# Minibinder variants against a gammaproteobacterial outer membrane protein

The target is an outer membrane protein from Gammaproteobacteria.

Target sequence: MQKRLIALAILAASASVSSQADIVGATAGAYMWKQSWDGDVKAGSDSIDMNDDLGYDDETGKSFYVALEHPVPVLPNIRLQSTDLDISEKGTLTKPYTFDGKVYTVGEEVQSTTDLSHIDGTFYYEILDNWVNLDVGLTVRMFDGEVSIKGASGEGAIEIDAPIPMAYVNARFELPLTGLYASALGNVIAYGDNKVTDMTLALGYELGILGLELGYRNFDVQLEDDNEEANVTVDGYFLGVVIDI

Starting binder: DEEERRATEAIFEELVRAVFAVSGIPPDSPLGRRFFEGMLAALEVMVDGLGAEAFRRAYERAIEDYRRR

Structure prediction before any mutation:
Amino acid sequence: MQKRLIALAILAASASVSSQADIVGATAGAYMWKQSWDGDVKAGSDSIDMNDDLGYDDETGKSFYVALEHPVPVLPNIRLQSTDLDISEKGTLTKPYTFDGKVYTVGEEVQSTTDLSHIDGTFYYEILDNWVNLDVGLTVRMFDGEVSIKGASGEGAIEIDAPIPMAYVNARFELPLTGLYASALGNVIAYGDNKVTDMTLALGYELGILGLELGYRNFDVQLEDDNEEANVTVDGYFLGVVIDI
Amino acid sequence: DEEERRATEAIFEELVRAVFAVSGIPPDSPLGRRFFEGMLAALEVMVDGLGAEAFRRAYERAIEDYRRR
Repeated sequence: MQKRLIALAILAASASVSSQADIVGATAGAYMWKQSWDGDVKAGSDSIDMNDDLGYDDETGKSFYVALEHPVPVLPNIRLQSTDLDISEKGTLTKPYTFDGKVYTVGEEVQSTTDLSHIDGTFYYEILDNWVNLDVGLTVRMFDGEVSIKGASGEGAIEIDAPIPMAYVNARFELPLTGLYASALGNVIAYGDNKVTDMTLALGYELGILGLELGYRNFDVQLEDDNEEANVTVDGYFLGVVIDI
Repeated sequence: DEEERRATEAIFEELVRAVFAVSGIPPDSPLGRRFFEGMLAALEVMVDGLGAEAFRRAYERAIEDYRRR
């Protein structure tokens, strides 16, 4: 599916060249992200550790993106990114936990899934175009996932399908005549005691329209609602390919 | 003016098609509508109403194209 989606996006961008408004550039990339999961969730007075209690460790997920740039000055450019971000493991609880009306006890083995897979739509403007390319804008992150826990009292599950607006910044440094570049991309939102940050650092090499990209991504979520808290961090290195036309 | 309006609509038609192609989300699904509404709200923050109207019309055309398939 992802290869067909990337191919379709490139073809769609190419086909738009004949429109009344020209697309002046298109970038597409895909990478494999080694995801180290850490964090805890709290219900009432008890806090469950994602590593020690749920057994989460490392997982690998795919991400791909496309960006389209156009010459109309008042309108923003658009970037799309899809990320697989899910993990399922077995664990043994060291504390009691209530989830979706189901009660799980100390010493109970549970199987759980956390799926934070999402699609980002970003509108941005290029505000600097000198030795640093700096883009700023807004991202809408749409989750299409779930959290589930299965144990002795059955399976509880909560869908995660909410859009989240975030501020977007992307800085890119290119070394002339070498094909080398470095970039830093961030999305952030904070509201009350809730905070979501997602940062990607990359180093790449492009030769013609093809490139390789090595980087590090850190996704951090801090949510608090009355007696419930969730602190989740997923971070790790990625390696990918880029097409830049 | 009218030329700028036409150019805006053309740009957004291509971008909306790219969104649904990359995402794999059916345009007339509940998820597709929520994603579009979020994108529209973000665009309304960044530009005045002309750009938002063009984006909405581009989404409507994406739904029509999807339904013909």

Every structure and binding outcome here is predicted by modelling rather than measured.

## A7G+R34T

Does A7G+R34T weaken or strengthen the starting binder's grip on the target?

Prediction: It weakens it greatly.

Binder Arg34, on helix 2, lies against target Met142 and holds target Asp161 through a salt bridge and a hydrogen bond to its backbone. The mutant cannot be placed reliably on the target. Binder Ala7 has no steady contact, so the short, uncharged threonine is the likelier cause, though glycine may also loosen helix 1. The starting binder remains the current lead.

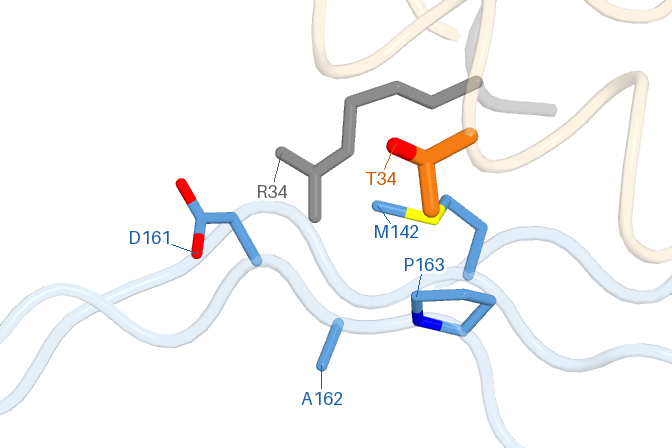
R34T near target Met142 and Asp161, with the old side chain gray, the new one orange and target residues blue. These views use one predicted model apiece and draw its polar contacts as dashes; the text goes by what most predictions agree on, which may be fewer bonds.

## I11M+R34H

Does I11M+R34H damage binding to the target?

Prediction: It does; binding suffers badly.

Binder Ile11, on helix 1, rests against target His70. Methionine is more flexible than isoleucine, while histidine at binder position 34 lacks arginine's reach and dependable charge. No trustworthy complex emerges, and either mutation could be responsible.

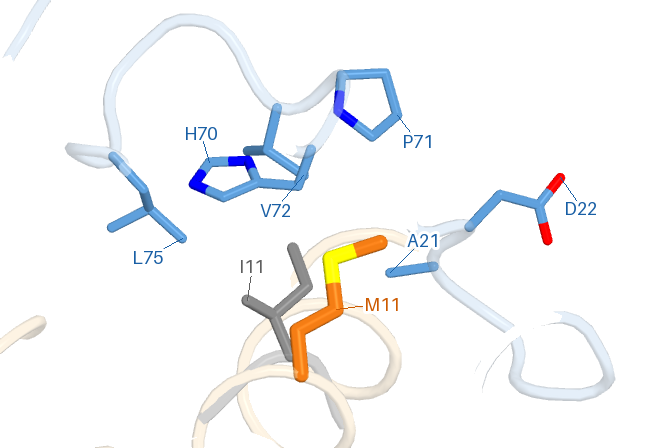
I11M, overlaid on the current lead's pose, near target His70, Val72 and Leu75.

## E14N

What does E14N do to complex formation?

Prediction: Complex formation is strongly disfavoured.

Binder Glu14 touches target Ser16, whereas the asparagine design finds no convincing binding position. Asparagine suits helices poorly and may unsettle helix 1, but the contacts alone do not explain so large a loss.

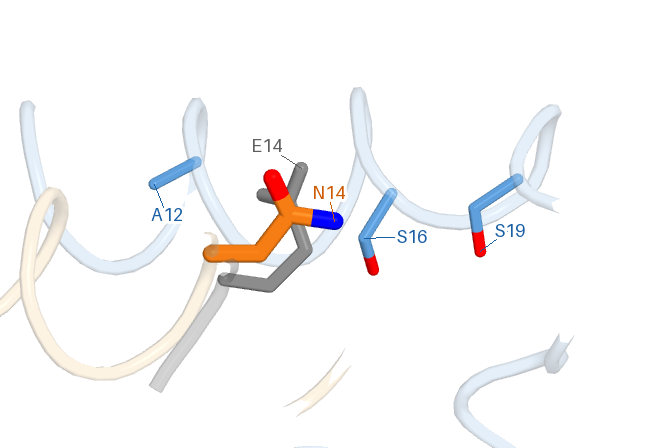
E14N, overlaid on the current lead's pose, near target Ala12, Ser16 and Ser19.

## V19I+V22A+A52E

Could V19I+V22A+A52E weaken the interaction?

Prediction: Yes, it likely weakens it a great deal.

Binder Val19 and Val22 both meet target Leu80, and Val22 also reaches target Phe64. Binder Ala52, on helix 3, has no lasting contact. The mutant's placement is uncertain, but alanine may cover this hydrophobic strand surface poorly, or the larger isoleucine may crowd it.

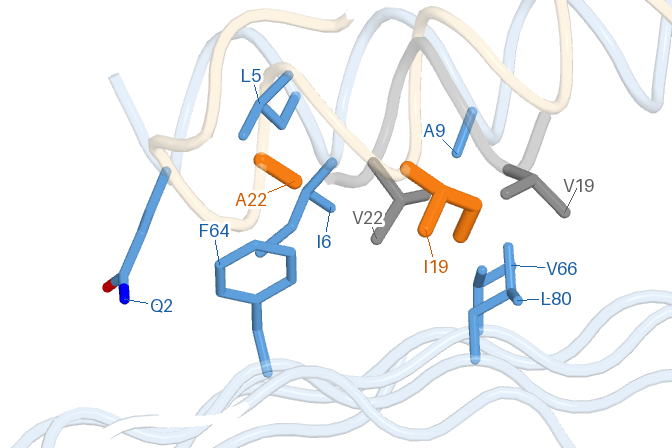
V19I+V22A, overlaid on the current lead's pose, near target Phe64, Val66 and Leu80.

## V19L+G38A+M46G

Tighter or looser binding after V19L+G38A+M46G?

Prediction: Looser.

Binder Met46, on helix 2, spans target Phe123, Tyr125 and Leu138. Glycine removes that side chain, which plausibly costs hydrophobic packing. Added bulk could also matter at binder Val19, beside target Leu80, or binder Gly38, which just grazes target Val140. The mutant yields no dependable complex to inspect.

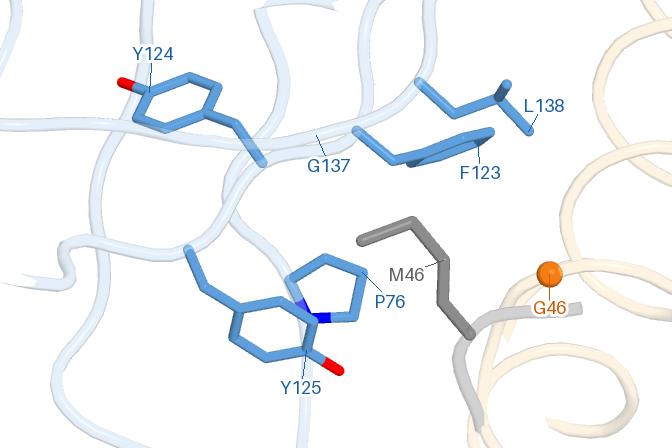
M46G near target Phe123, Tyr125 and Leu138.

## L15E+L31K+M39R

Does the L15E+L31K+M39R design hold onto the target as well as the current lead?

Prediction: No, it holds on far less well.

Binder Leu15 contacts target Ile78, binder Leu31 meets target Met142 and Asp144, and binder Met39 covers target Gly121, Phe123 and Val140. All three become charged, and no clear bound arrangement remains. Burying charge against this mostly nonpolar surface is probably costly, although no single mutation can be blamed.

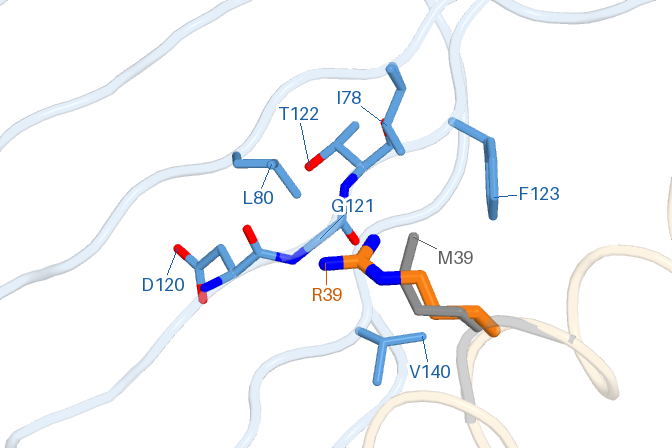
M39R, overlaid on the current lead's pose, near target Gly121, Phe123 and Val140.

## A21S+V22Y+M39T

Does A21S+V22Y+M39T weaken or strengthen the binder's grip?

Prediction: It weakens it sharply.

Binder Ala21 only brushes target Leu5 and Leu8, while the other two positions sit on the target's strands. Binder Tyr22 may be too bulky beside target Phe64, and binder Thr39 too short to fill the space over target Gly121. Both ideas are tentative, as the design cannot be positioned with confidence.

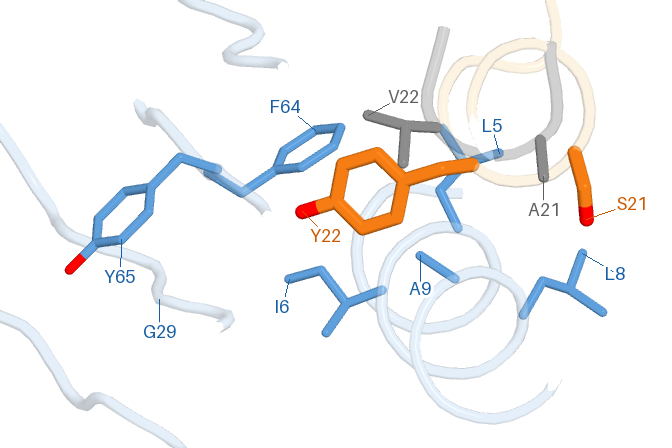
A21S+V22Y, overlaid on the current lead's pose, near target Leu5, Leu8 and Phe64.

## E14I+L15I

Does E14I+L15I damage binding to the target?

Prediction: It doesn't; binding improves greatly.

Binder Glu14 touches target Ser16, but its replacement, Ile14, rests on target Ile23. Binder Ile15 keeps leucine's contact with target Ile78. Trading a charged side chain for a hydrophobic pairing is a plausible source of the gain, though neither mutation is tested alone. This design becomes the current lead, and both mutations carry forward.

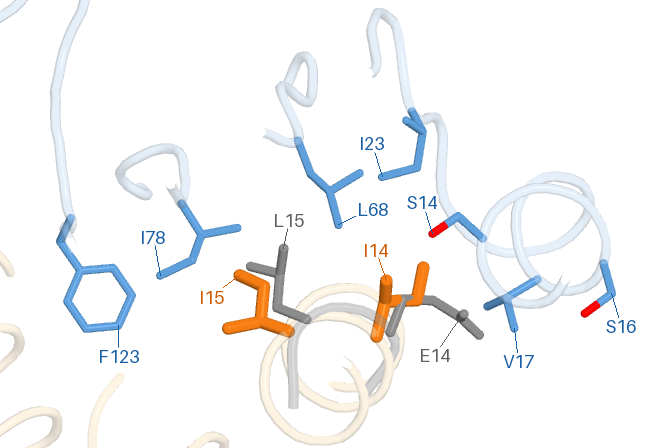
E14I+L15I near target Ser16, Ile23 and Ile78.

## M46I

What does M46I do to complex formation?

Prediction: Complex formation is strongly disfavoured.

In the current lead, binder Met46 lies across target Phe123, Tyr124, Tyr125 and Leu138, with a backbone hydrogen bond to Tyr125. Isoleucine still touches target Tyr125 and Leu138 and gains Pro76, but loses Phe123, Tyr124 and the hydrogen bond. This site seems to need methionine's long, flexible chain as well as its hydrophobicity.

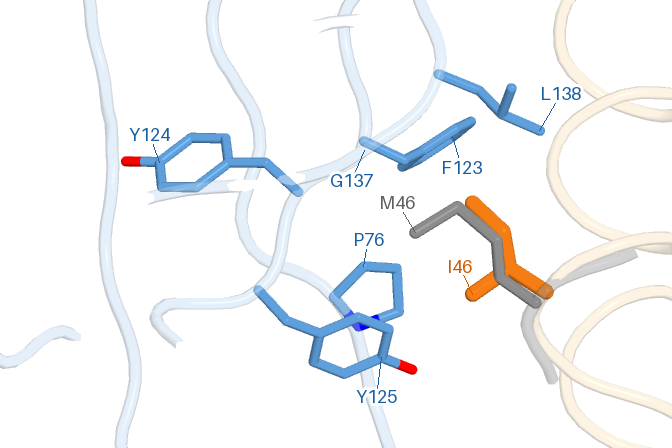
M46I near target Pro76, Phe123, Tyr124, Tyr125 and Leu138.

## I11G+S23I+R34H

Could I11G+S23I+R34H weaken the interaction?

Prediction: Yes, it likely weakens it severely.

Glycine strips away the side chain with which binder Ile11 meets target His70 and Val72. Isoleucine adds bulk where binder Ser23 sits against target Ile119, and histidine probably cannot maintain the salt bridge to target Asp161. The bound arrangement is unresolved, and each mutation may contribute.

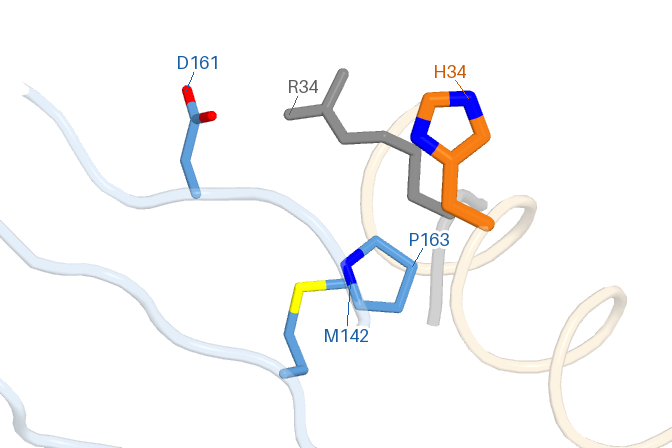
R34H near target Met142, Asp161 and Pro163.

## A10I+R34F

Tighter or looser binding after A10I+R34F?

Prediction: Much looser.

Binder Ala10 makes no consistent contact, so suspicion falls on the loss of binder Arg34. Phenylalanine might lie against target Met142, but its ring offers neither a charge nor a hydrogen bond donor to target Asp161. As in the threonine and histidine designs, the complex is poorly defined and the arginine replacement is not isolated.

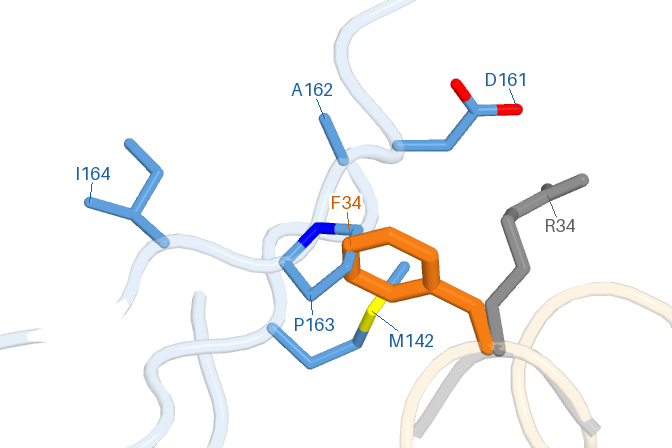
R34F, overlaid on the current lead's pose, near target Met142, Asp161 and Pro163.

## A7M+M39E

Does the A7M+M39E design still hold onto the target as well as before?

Prediction: No, it holds on much less well.

Binder Ala7 lacks a steady partner, whereas binder Met39 covers target Gly121, Phe123 and Val140. None of these can balance glutamate's charge, which may explain why the design has no reliable placement. A contribution from A7M cannot be excluded.

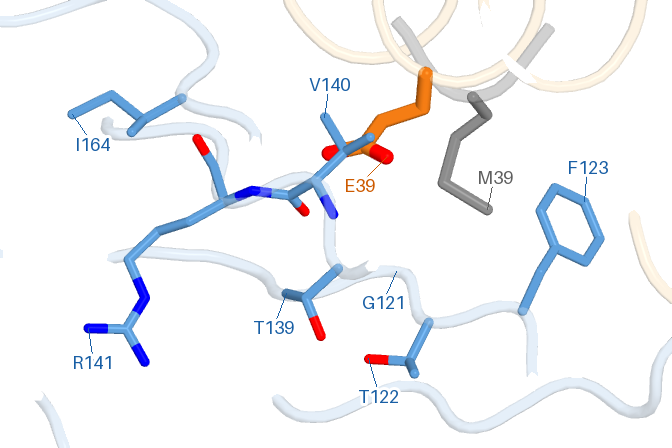
M39E, overlaid on the current lead's pose, near target Gly121, Phe123 and Val140.

## L43I

Does L43I weaken or strengthen the binder's grip?

Prediction: It weakens it greatly.

Binder Leu43 and its replacement both touch target Pro76 and Phe123, so the contacts do not explain the result. Isoleucine branches closer to the backbone, which might alter the fit or strain helix 2.

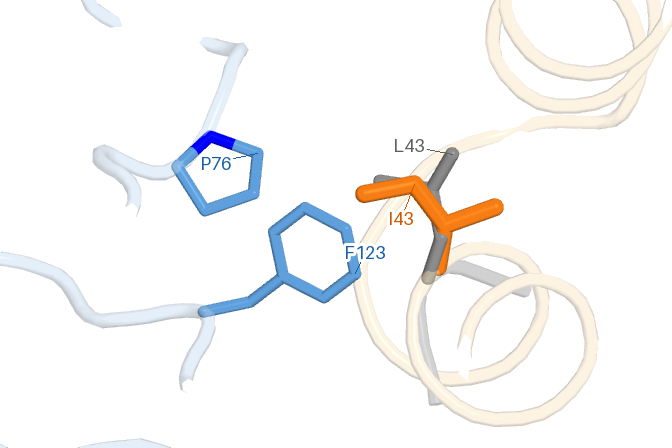
L43I near target Pro76 and Phe123.

## I15M

Does I15M damage binding to the target?

Prediction: It doesn't; binding improves.

Binder Met15 retains isoleucine's contact with target Ile78 and also reaches target Asn77. A longer, unbranched side chain probably adapts better to this surface while staying nonpolar. The design becomes the current lead, carrying Ile14 and Met15 forward.

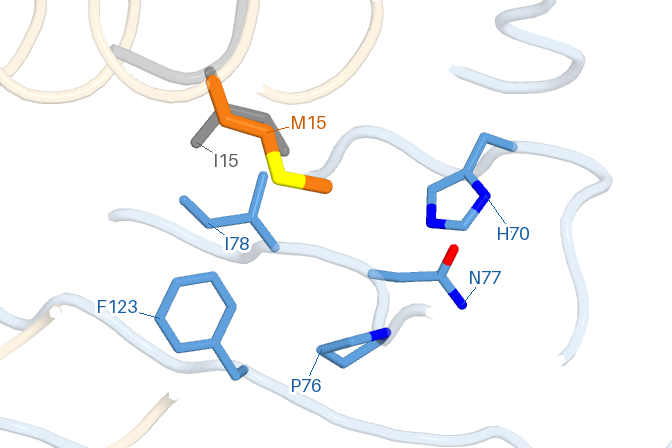
I15M near target Asn77, Ile78 and Phe123.

## V22I+M39R+L43F

What does V22I+M39R+L43F do to complex formation?

Prediction: Complex formation is strongly disfavoured.

Arginine again brings charge to the nonpolar patch under binder Met39. Larger side chains also replace binder Val22, against target Phe64 and Leu80, and binder Leu43, against target Pro76 and Phe123. No credible complex results, perhaps because of buried charge, crowding or both.

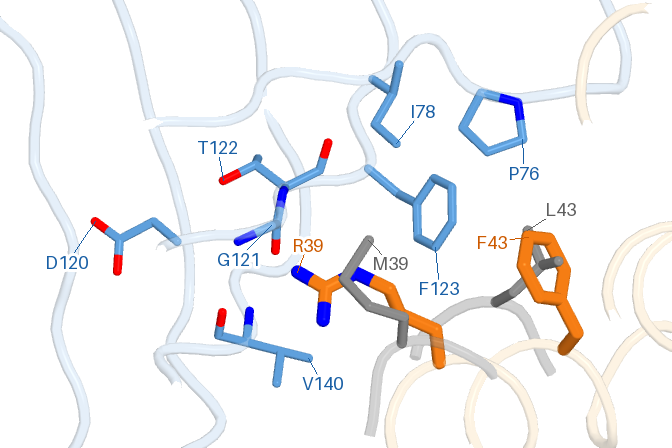
M39R+L43F, overlaid on the current lead's pose, near target Pro76, Gly121, Phe123 and Val140.

## V19T+D48P+G51D

Could V19T+D48P+G51D weaken the interaction?

Prediction: Unlikely; it should strengthen it.

Binder Thr19, similar in shape to valine, stays against target Leu80. Binder loop positions 48 and 51 have no steady target contact before or after. Elsewhere, binder Ile11, Met15 and Met46 gain target Leu75, Phe123 and Pro76, respectively. Binder Met15 leaves target Asn77, binder Ala21 leaves target Ile10, and binder Met46 loses its backbone hydrogen bond to target Tyr125.

The loop mutations may subtly reseat the helices, but the gain cannot be assigned to any one change. All three are kept.

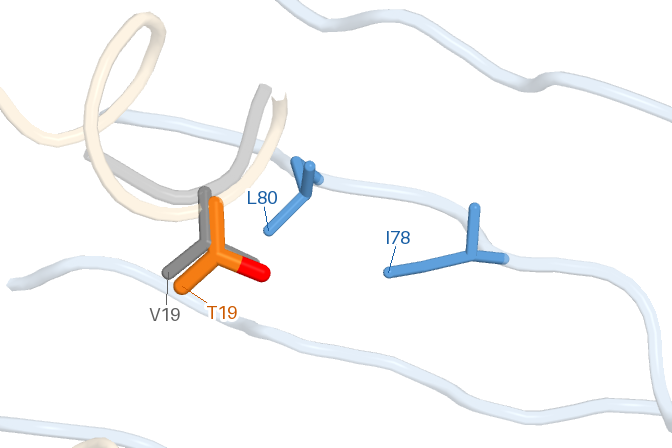
V19T near target Ile78 and Leu80.

## E14I+L15M+V19T+D48P+G51D

This combination is the best design overall. It is predicted to bind far better than the starting binder, with a confidently modelled interface.

Final binder: DEEERRATEAIFEIMVRATFAVSGIPPDSPLGRRFFEGMLAALEVMVPGLDAEAFRRAYERAIEDYRRR

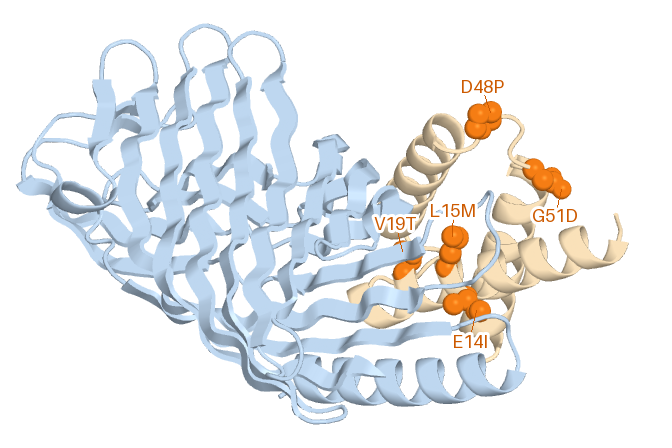
The whole final complex, with the target pale blue, the binder pale orange and side chains that differ from the start as orange spheres.

## What this target wants from a binder

The predictions favour two helices presenting a mostly hydrophobic face to the target's strands and neighbouring loops.

On binder helix 1, they favour Ile14 against target Ile23 and flexible Met15 against target Ile78 and Phe123. Binder Ile11 and Val22 extend the packing, and compact threonine is accommodated at position 19.

On binder helix 2, they favour Met39, Leu43 and Met46 gathered around target Phe123. Shape appears crucial here, since isoleucine at either 43 or 46 is enough to cause a large predicted loss. Binder Arg34 supplies a long, positively charged partner for target Asp161.

The predictions argue against asparagine at binder position 14. They also argue against charge at binder positions 15 and 39, shortened side chains at 11, 22 and 46, and replacing Arg34, although these cautions rest on designs with several mutations at once.